# A nanobody against archaeal translation initiation factor 1A

A loop phenylalanine, with a tryptophan and several arginines nearby, marks the nanobody's site on archaeal translation initiation factor 1A. All structures and outcomes here are computed predictions, unconfirmed by experiment.

Target sequence: MLKRKVLSEEELKELVLPGEGQVLGVVVRMLGYDRLIVRCDDGKERLCRISGKLKRKVWIREGDVVLVSPWEFDSSRGDVVWRYTVNQVDWLKTNGYLKMNI

Starting nanobody: QVQLQESGGGLVQAGGSLRLSCTTSGFNSDILFLSWFRQAPGEEREFVGAIELEDGDTYYADSVKGRFTISRDNAKNTFYLQMNSLKTEDTAVYYCAAGESGSLRAEKWAYWGQGTQVTVSS

Predicted starting complex, target first:
Amino acid sequence: MLKRKVLSEEELKELVLPGEGQVLGVVVRMLGYDRLIVRCDDGKERLCRISGKLKRKVWIREGDVVLVSPWEFDSSRGDVVWRYTVNQVDWLKTNGYLKMNI
Amino acid sequence: QVQLQESGGGLVQAGGSLRLSCTTSGFNSDILFLSWFRQAPGEEREFVGAIELEDGDTYYADSVKGRFTISRDNAKNTFYLQMNSLKTEDTAVYYCAAGESGSLRAEKWAYWGQGTQVTVSS
């Protein structure tokens, strides 16, 4: 039985879960100019951009777990719209939202 | 401030061609796409096509694929829709739009022009 991480009430309120069409992924490589490669939980590797709102809030680096909104025109591309903390990642794993080993 | 202005609409016979222009200004670094939408009377705005600004890749709705072509002249800050083999069902107000993400849904696009009428007569 895996040890369960318990999020505080504040951490749970800030936890963004995948909505319709969104996928979780791990940042594989930063490419500069707000571009990055994300290996997503649906089995696709996507060339993504960091959303303007998010890049003003957080710094994203290789190994971070992120939320991706794939482009409807081209699902090999996407936007990174959220970055998770270590505790949030552990919660996502424990609760079945994140299937890859990180 | 972000501004978009369409031009080039008009009346054309079926089978004809028309080129729409969208002049752009005031873009910020969050804007990644330009698109064309159209709206026939009594209908919702329908995606026509888009261009991704960094790489120049273009995307089209199935109903216009092979007939419509999107291009851009960065020196003139102008974005075009070349419409060939026009059909009466292409009659609509055509809008250019700018946004951050690659969505087919009009409500996801942040900036819009006023529109230009295209009428295709039989």

Numbering is sequential along each chain. In the starting design, which is the first lead, binder F33, F47, A50, Y59 and L104 surround target F73. CDR3 meets target E72, while binder D30, E54 and D55 form salt bridges with target R56, R35 and R77, respectively.

## 1. S29Y + E54Y + S103D + W109V

S29Y + E54Y + S103D + W109V is predicted to impair binding, and the mutant cannot be placed reliably. In the current lead, E54 of CDR2 pairs with target R35 and S103 of CDR3 hydrogen-bonds to target E72, while S29 and W109 make little contact. Losing the charge pair and bringing an acid toward E72 could both contribute.

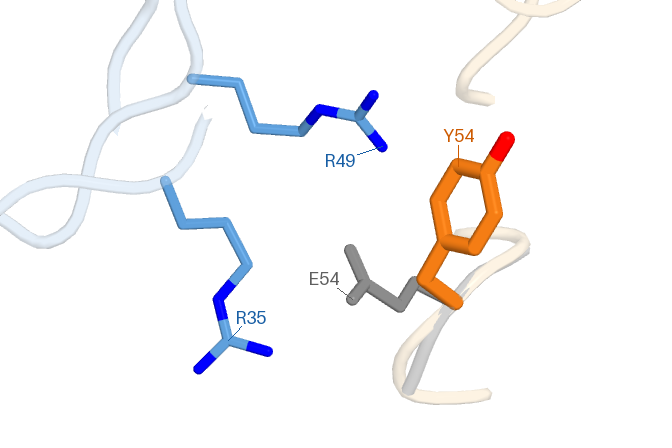
E54Y is laid onto the earlier pose near target R35 and R49, with the old side chain gray, the new one orange and target residues blue. Here and below, any dashes link polar atoms that lie close in one sampled model; the description keeps to bonds found in a majority of the models.

## 2. S29R + F33V + Y59H + S101M

Predicted binding is reduced with S29R + F33V + Y59H + S101M, and the new contacts are uncertain. F33 of CDR1 rests against target W71 and F73 in the current lead, and Y59 of CDR2 against F73 and D74. Smaller side chains may cover this aromatic patch less well, though the substitutions' effects cannot be separated.

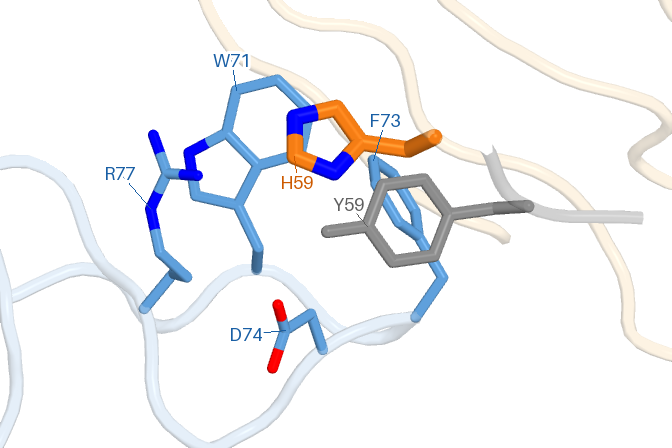
Y59H is shown with target W71, F73, D74 and R77.

## 3. Y59N

Y59N alone is predicted to impair binding. No dependable pose emerges, but asparagine is shorter and more polar than tyrosine and probably cannot replace the ring's contact with target F73 and D74. This suggests that the position needs a broad packing surface.

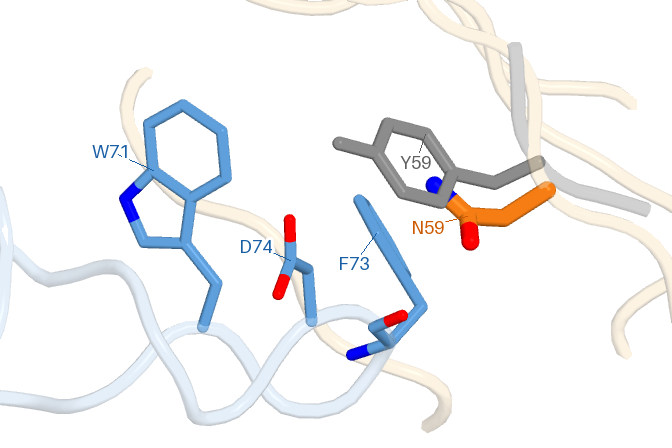
Y59N appears beside target W71, F73 and D74.

## 4. E52D

E52D is predicted to improve binding, and this mutant becomes the current lead. The CDR2 glutamate lies against target W71, whereas the aspartate forms a salt bridge with target R49. The charge is the same, so the gain plausibly comes from geometry: a side chain shorter by one methylene places its carboxylate better among the target's basic residues.

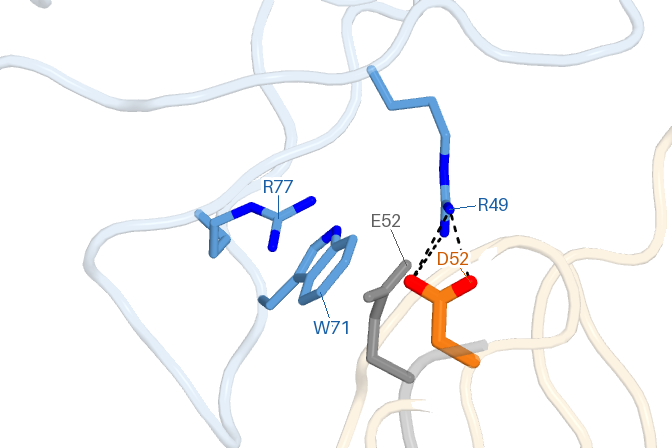
E52D is shown with target R49, W71 and R77.

## 5. S29D + F33P + D52M + L104F

With S29D + F33P + D52M + L104F, predicted binding is reduced and the pose is unresolved. Methionine cannot keep D52's salt bridge with target R49, and proline may distort CDR1 where F33 meets target W71 and F73. Phenylalanine also adds bulk where L104 of CDR3 fits against target E72 and F73. Any of these could matter.

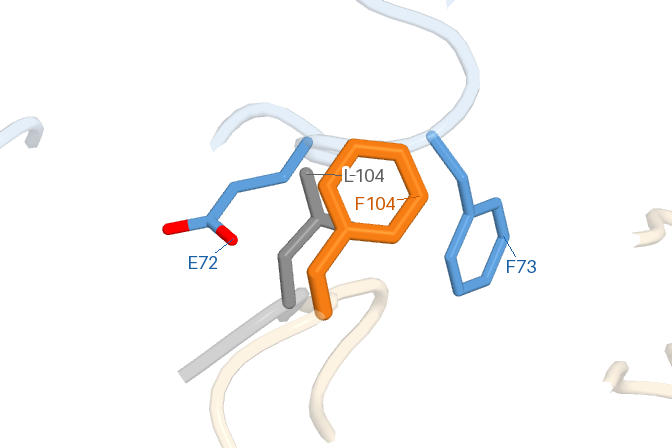
L104F is drawn beside target E72 and F73.

## 6. F33V + D55E + S101H + L104N

F33V + D55E + S101H + L104N is predicted to impair binding severely, leaving no trustworthy placement. Binder F33 and L104 both contact target F73 in the current lead, so nonpolar coverage probably shrinks. The mutant also lengthens D55, now paired with target R35, and enlarges S101, which grazes target D79. No single cause is isolated.

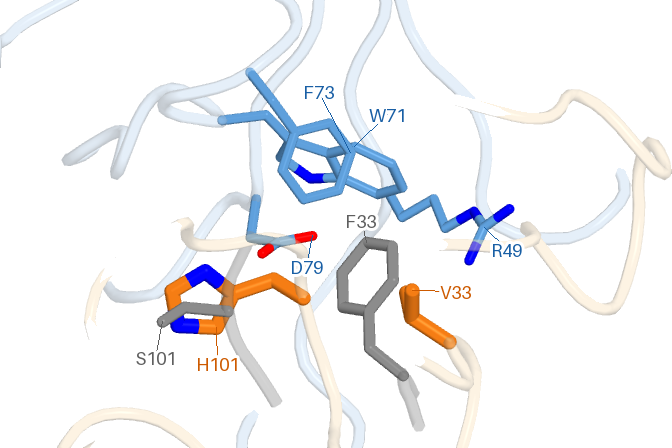
F33V and S101H are shown with target R49, W71, F73 and D79.

## 7. G102D

Predicted binding is sharply reduced by G102D. In the current lead, this CDR3 glycine makes a backbone-to-backbone hydrogen bond with target E72. The mutant's arrangement is uncertain, but aspartate may crowd that close approach, restrict the loop's shape or be repelled by the target's nearby acids.

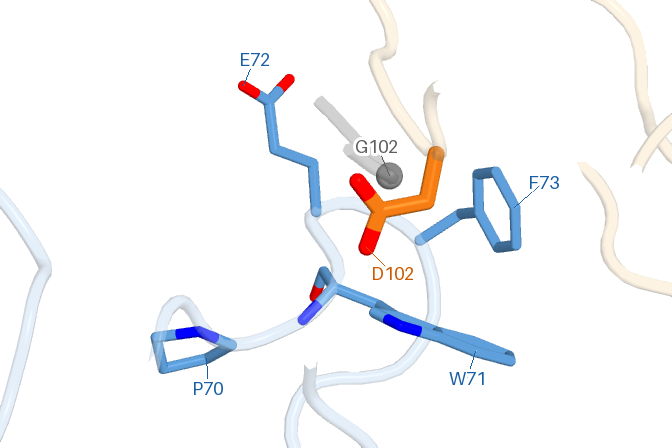
G102D appears with target P70, W71, E72 and F73.

## 8. L32F + D52S + Y59W + S101W

For L32F + D52S + Y59W + S101W, predicted binding is reduced, and no reliable complex results. Serine gives up D52's charge pairing with target R49. Larger rings also replace L32 beside target R49, Y59 against target W71 and F73, and S101 near target D79. Either lost charge or crowding could explain the outcome.

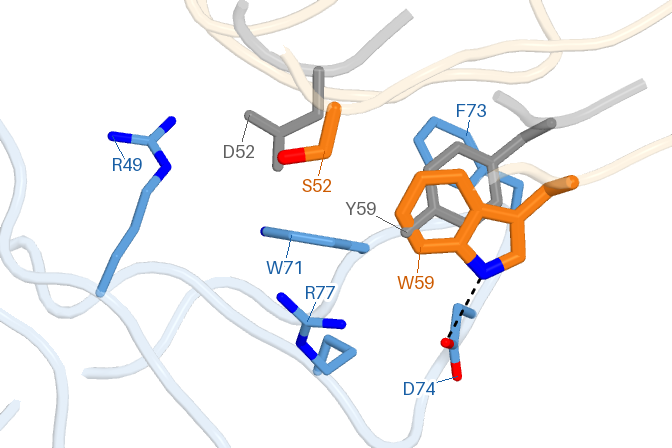
Y59W and D52S are drawn with target R49, W71, F73, D74 and R77.

## 9. S29R + D30I + Y59D + L104V

S29R + D30I + Y59D + L104V is predicted to impair binding greatly, and its contacts cannot be assigned. In the current lead, D30 of CDR1 hydrogen-bonds to the backbone of target K53, which an isoleucine side chain cannot do. Valine shortens L104 beside target F73. Y59D removes the ring lying against target W71 and F73, a likely cost given the result for Y59N.

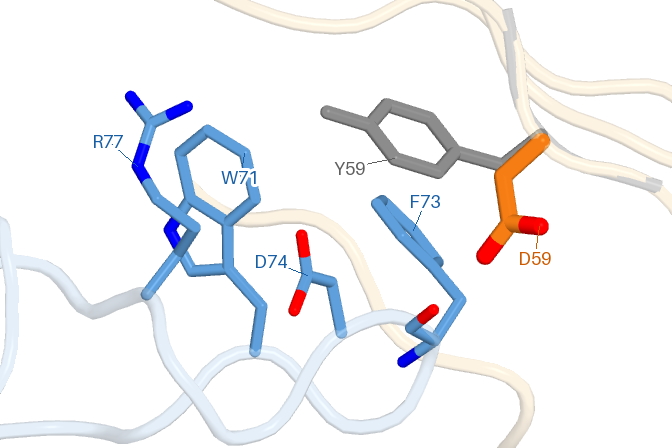
Y59D is laid onto the earlier pose beside target W71, F73, D74 and R77.

## 10. L32D + F33L + Y59W + L104N

Predicted binding is greatly improved by L32D + F33L + Y59W + L104N, and all four substitutions join E52D in the current lead. W59 keeps tyrosine's contacts with target W71 and F73, extends to D74 and R77, and hydrogen-bonds to D74. Binder D52, D55 and D57 gain salt bridges with target R77, while R105 loses one with target E20.

The other positions change less. D32 still lies against target R49, and L33 against target W71 and F73. N104 keeps the backbone hydrogen bond to target E72 but gives up leucine's packing. The broad indole of W59, with its hydrogen-bond donor, is an attractive explanation, but nothing isolates it. Y59W and L104N also occur in mutants 8 and 6, respectively, so the accompanying substitutions matter.

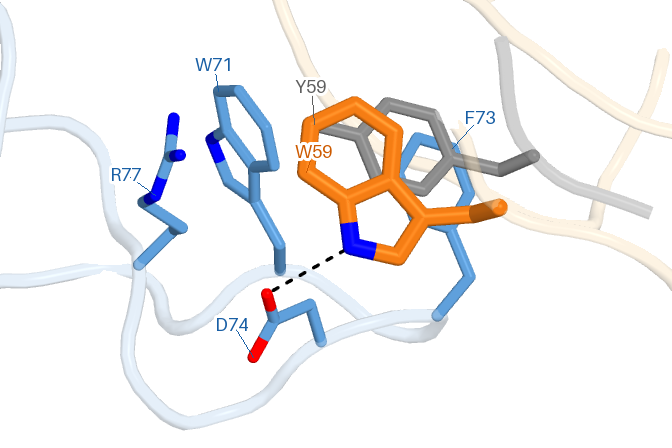
Y59W is shown with target W71, F73, D74 and R77.

## 11. S103F

S103F is predicted to impair binding severely. It removes the CDR3 serine that hydrogen-bonds to target E72, and the mutant has no well-defined pose. Phenylalanine offers no hydroxyl and needs far more room, so it may displace the neighboring binder residues that also hold E72.

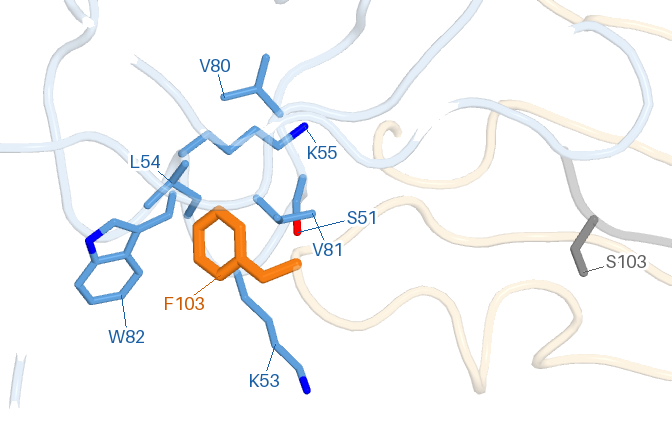
S103F is laid onto the earlier pose among target S51, K53, L54, K55, V80, V81 and W82.

## 12. S29L

Predicted binding is essentially unchanged with S29L, so the current lead keeps serine. Both side chains only brush target K55. This CDR1 position seems to lie at the rim of the interface, where extra nonpolar surface finds little to cover.

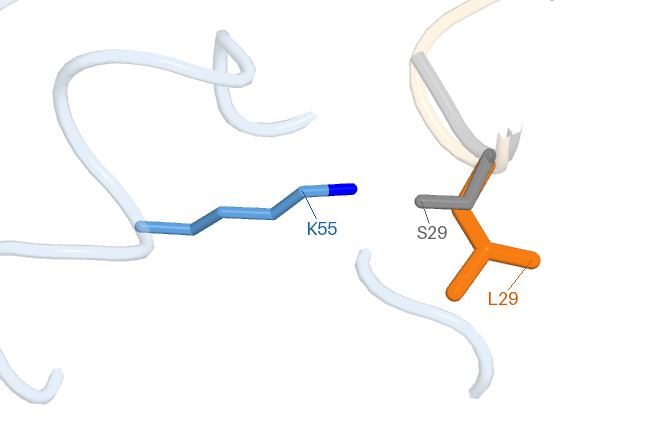
S29L appears near target K55.

## 13. E54N + D57T + S101R + N104R

With E54N + D57T + S101R + N104R, predicted binding is greatly reduced. R101 turns serine's hydrogen bond with target D79 into a salt bridge, T57 does the reverse at target R77, and N54 stays peripheral. R104 contacts target F73, but the backbone hydrogen bonds from binder positions 102 and 104 to target E72 disappear. So does the packing of L33 against target F73 and of R105 against target E72. The new charge pair apparently cannot make up for loosening the hold on this loop.

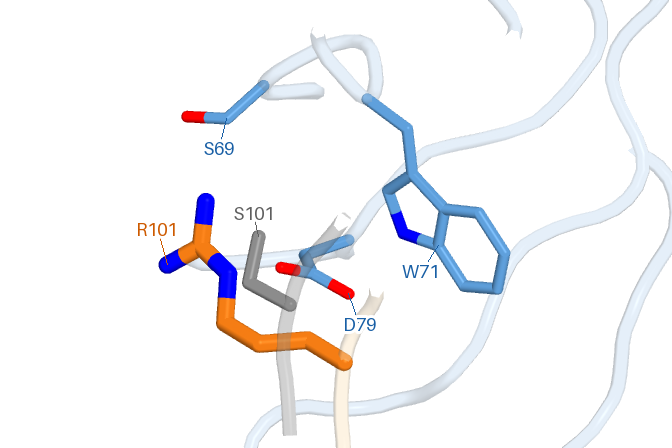
S101R is drawn with target S69, W71 and D79.

## 14. D52E + E54D + E100L + S103Y

D52E + E54D + E100L + S103Y is predicted to impair binding strongly, with the mutant's orientation left in doubt. D52E reverses the earlier shortening at a position now paired with target R77, and E54D alters a marginal contact. In CDR3, the substitutions remove E100, which hydrogen-bonds to target S51, and S103, which does so to target E72. By analogy with S103F, the tyrosine is a likely contributor.

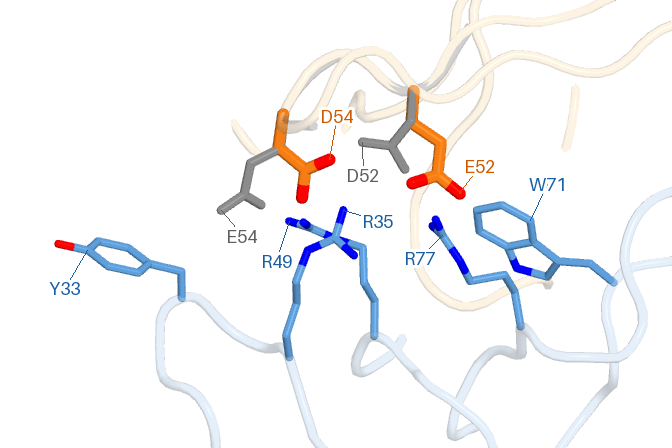
D52E and E54D are laid onto the earlier pose near target Y33, R35, R49, W71 and R77.

## 15. G102R

Predicted binding is reduced by G102R. Arginine preserves glycine's backbone hydrogen bond with target E72, lies against target W71 and pairs with target D79, but it also brings positive charge close to target R49. Binder D30 loses its salt bridge with target R56, W59 its packing with target R77, and S101 its hydrogen bond to target D79. Since both an acid and a base do worse than glycine here, size or backbone freedom may matter more than charge.

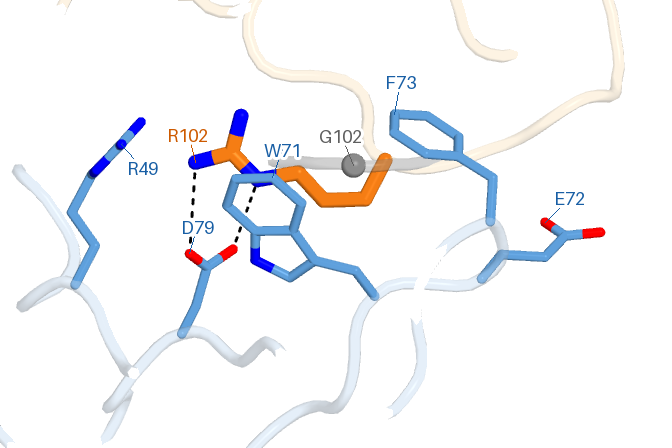
G102R is shown with target R49, W71, E72, F73 and D79.

## 16. E54D + E100F + S101E + R105K

E54D + E100F + S101E + R105K is predicted to impair binding severely. F100 trades a hydrogen bond to target S51 for contact with target K53. E101 picks up S51 but puts negative charge beside target D79, serine's former partner. K105 keeps the salt bridge with target E72, and new ones link D54 to target R49 and D32 to target K55.

However, G102's backbone hydrogen bond moves from target E72 to D79, and L33 leaves target F73. As in mutant 13, a shifted CDR3 appears to outweigh the added charge pairs.

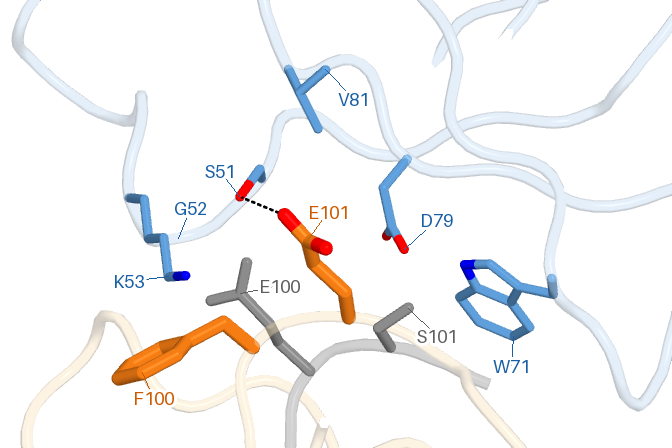
E100F and S101E appear with target S51, G52, K53, W71, D79 and V81.

## The resulting design

The best design overall is mutant 10, which carries L32D + F33L + E52D + Y59W + L104N relative to the start. Its predicted binding is greatly improved, and its interface is modelled with moderate confidence.

Final nanobody: QVQLQESGGGLVQAGGSLRLSCTTSGFNSDIDLLSWFRQAPGEEREFVGAIDLEDGDTWYADSVKGRFTISRDNAKNTFYLQMNSLKTEDTAVYYCAAGESGSNRAEKWAYWGQGTQVTVSS

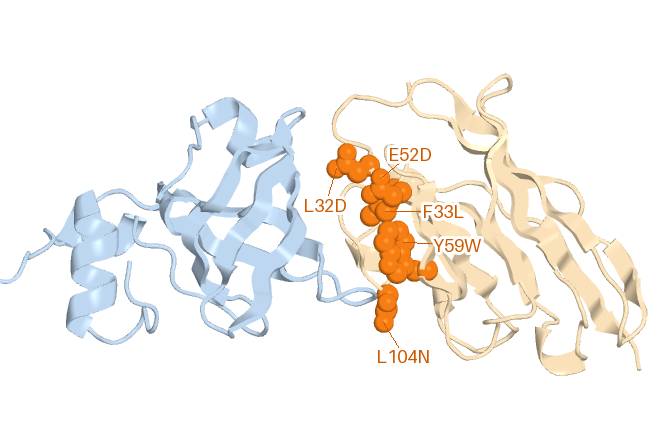
The whole final complex shows the target in pale blue and the binder in pale orange, with side chains that differ from the start as orange spheres.

## What this target wants from a binder

The predictions favor nonpolar coverage of target F73 by binder L33, F47, A50 and W59, with L33 and W59 also covering target W71. Binder position 59 appears to need a large aromatic ring, whereas position 33 accepts leucine in the final combination. Every mutant with a smaller polar residue at 59, or valine or proline at 33, fares worse, though only Y59N is tested alone.

Around this core, the predictions favor acids facing the target's basic residues: binder D52, D55 and D57 at target R77, and binder D30 at target K55 and R56. Length matters too, with aspartate preferred over glutamate at binder position 52.

In CDR3, the favored arrangement holds target E72 through backbone hydrogen bonds at G102 and N104, a small polar S103 and a basic R105. Binder E100 and S101 add hydrogen bonds to target S51 and D79. The predictions argue against a charged side chain at 102, a bulky ring at 103, and any new salt bridge that comes at the cost of CDR3's backbone pairing with target E72.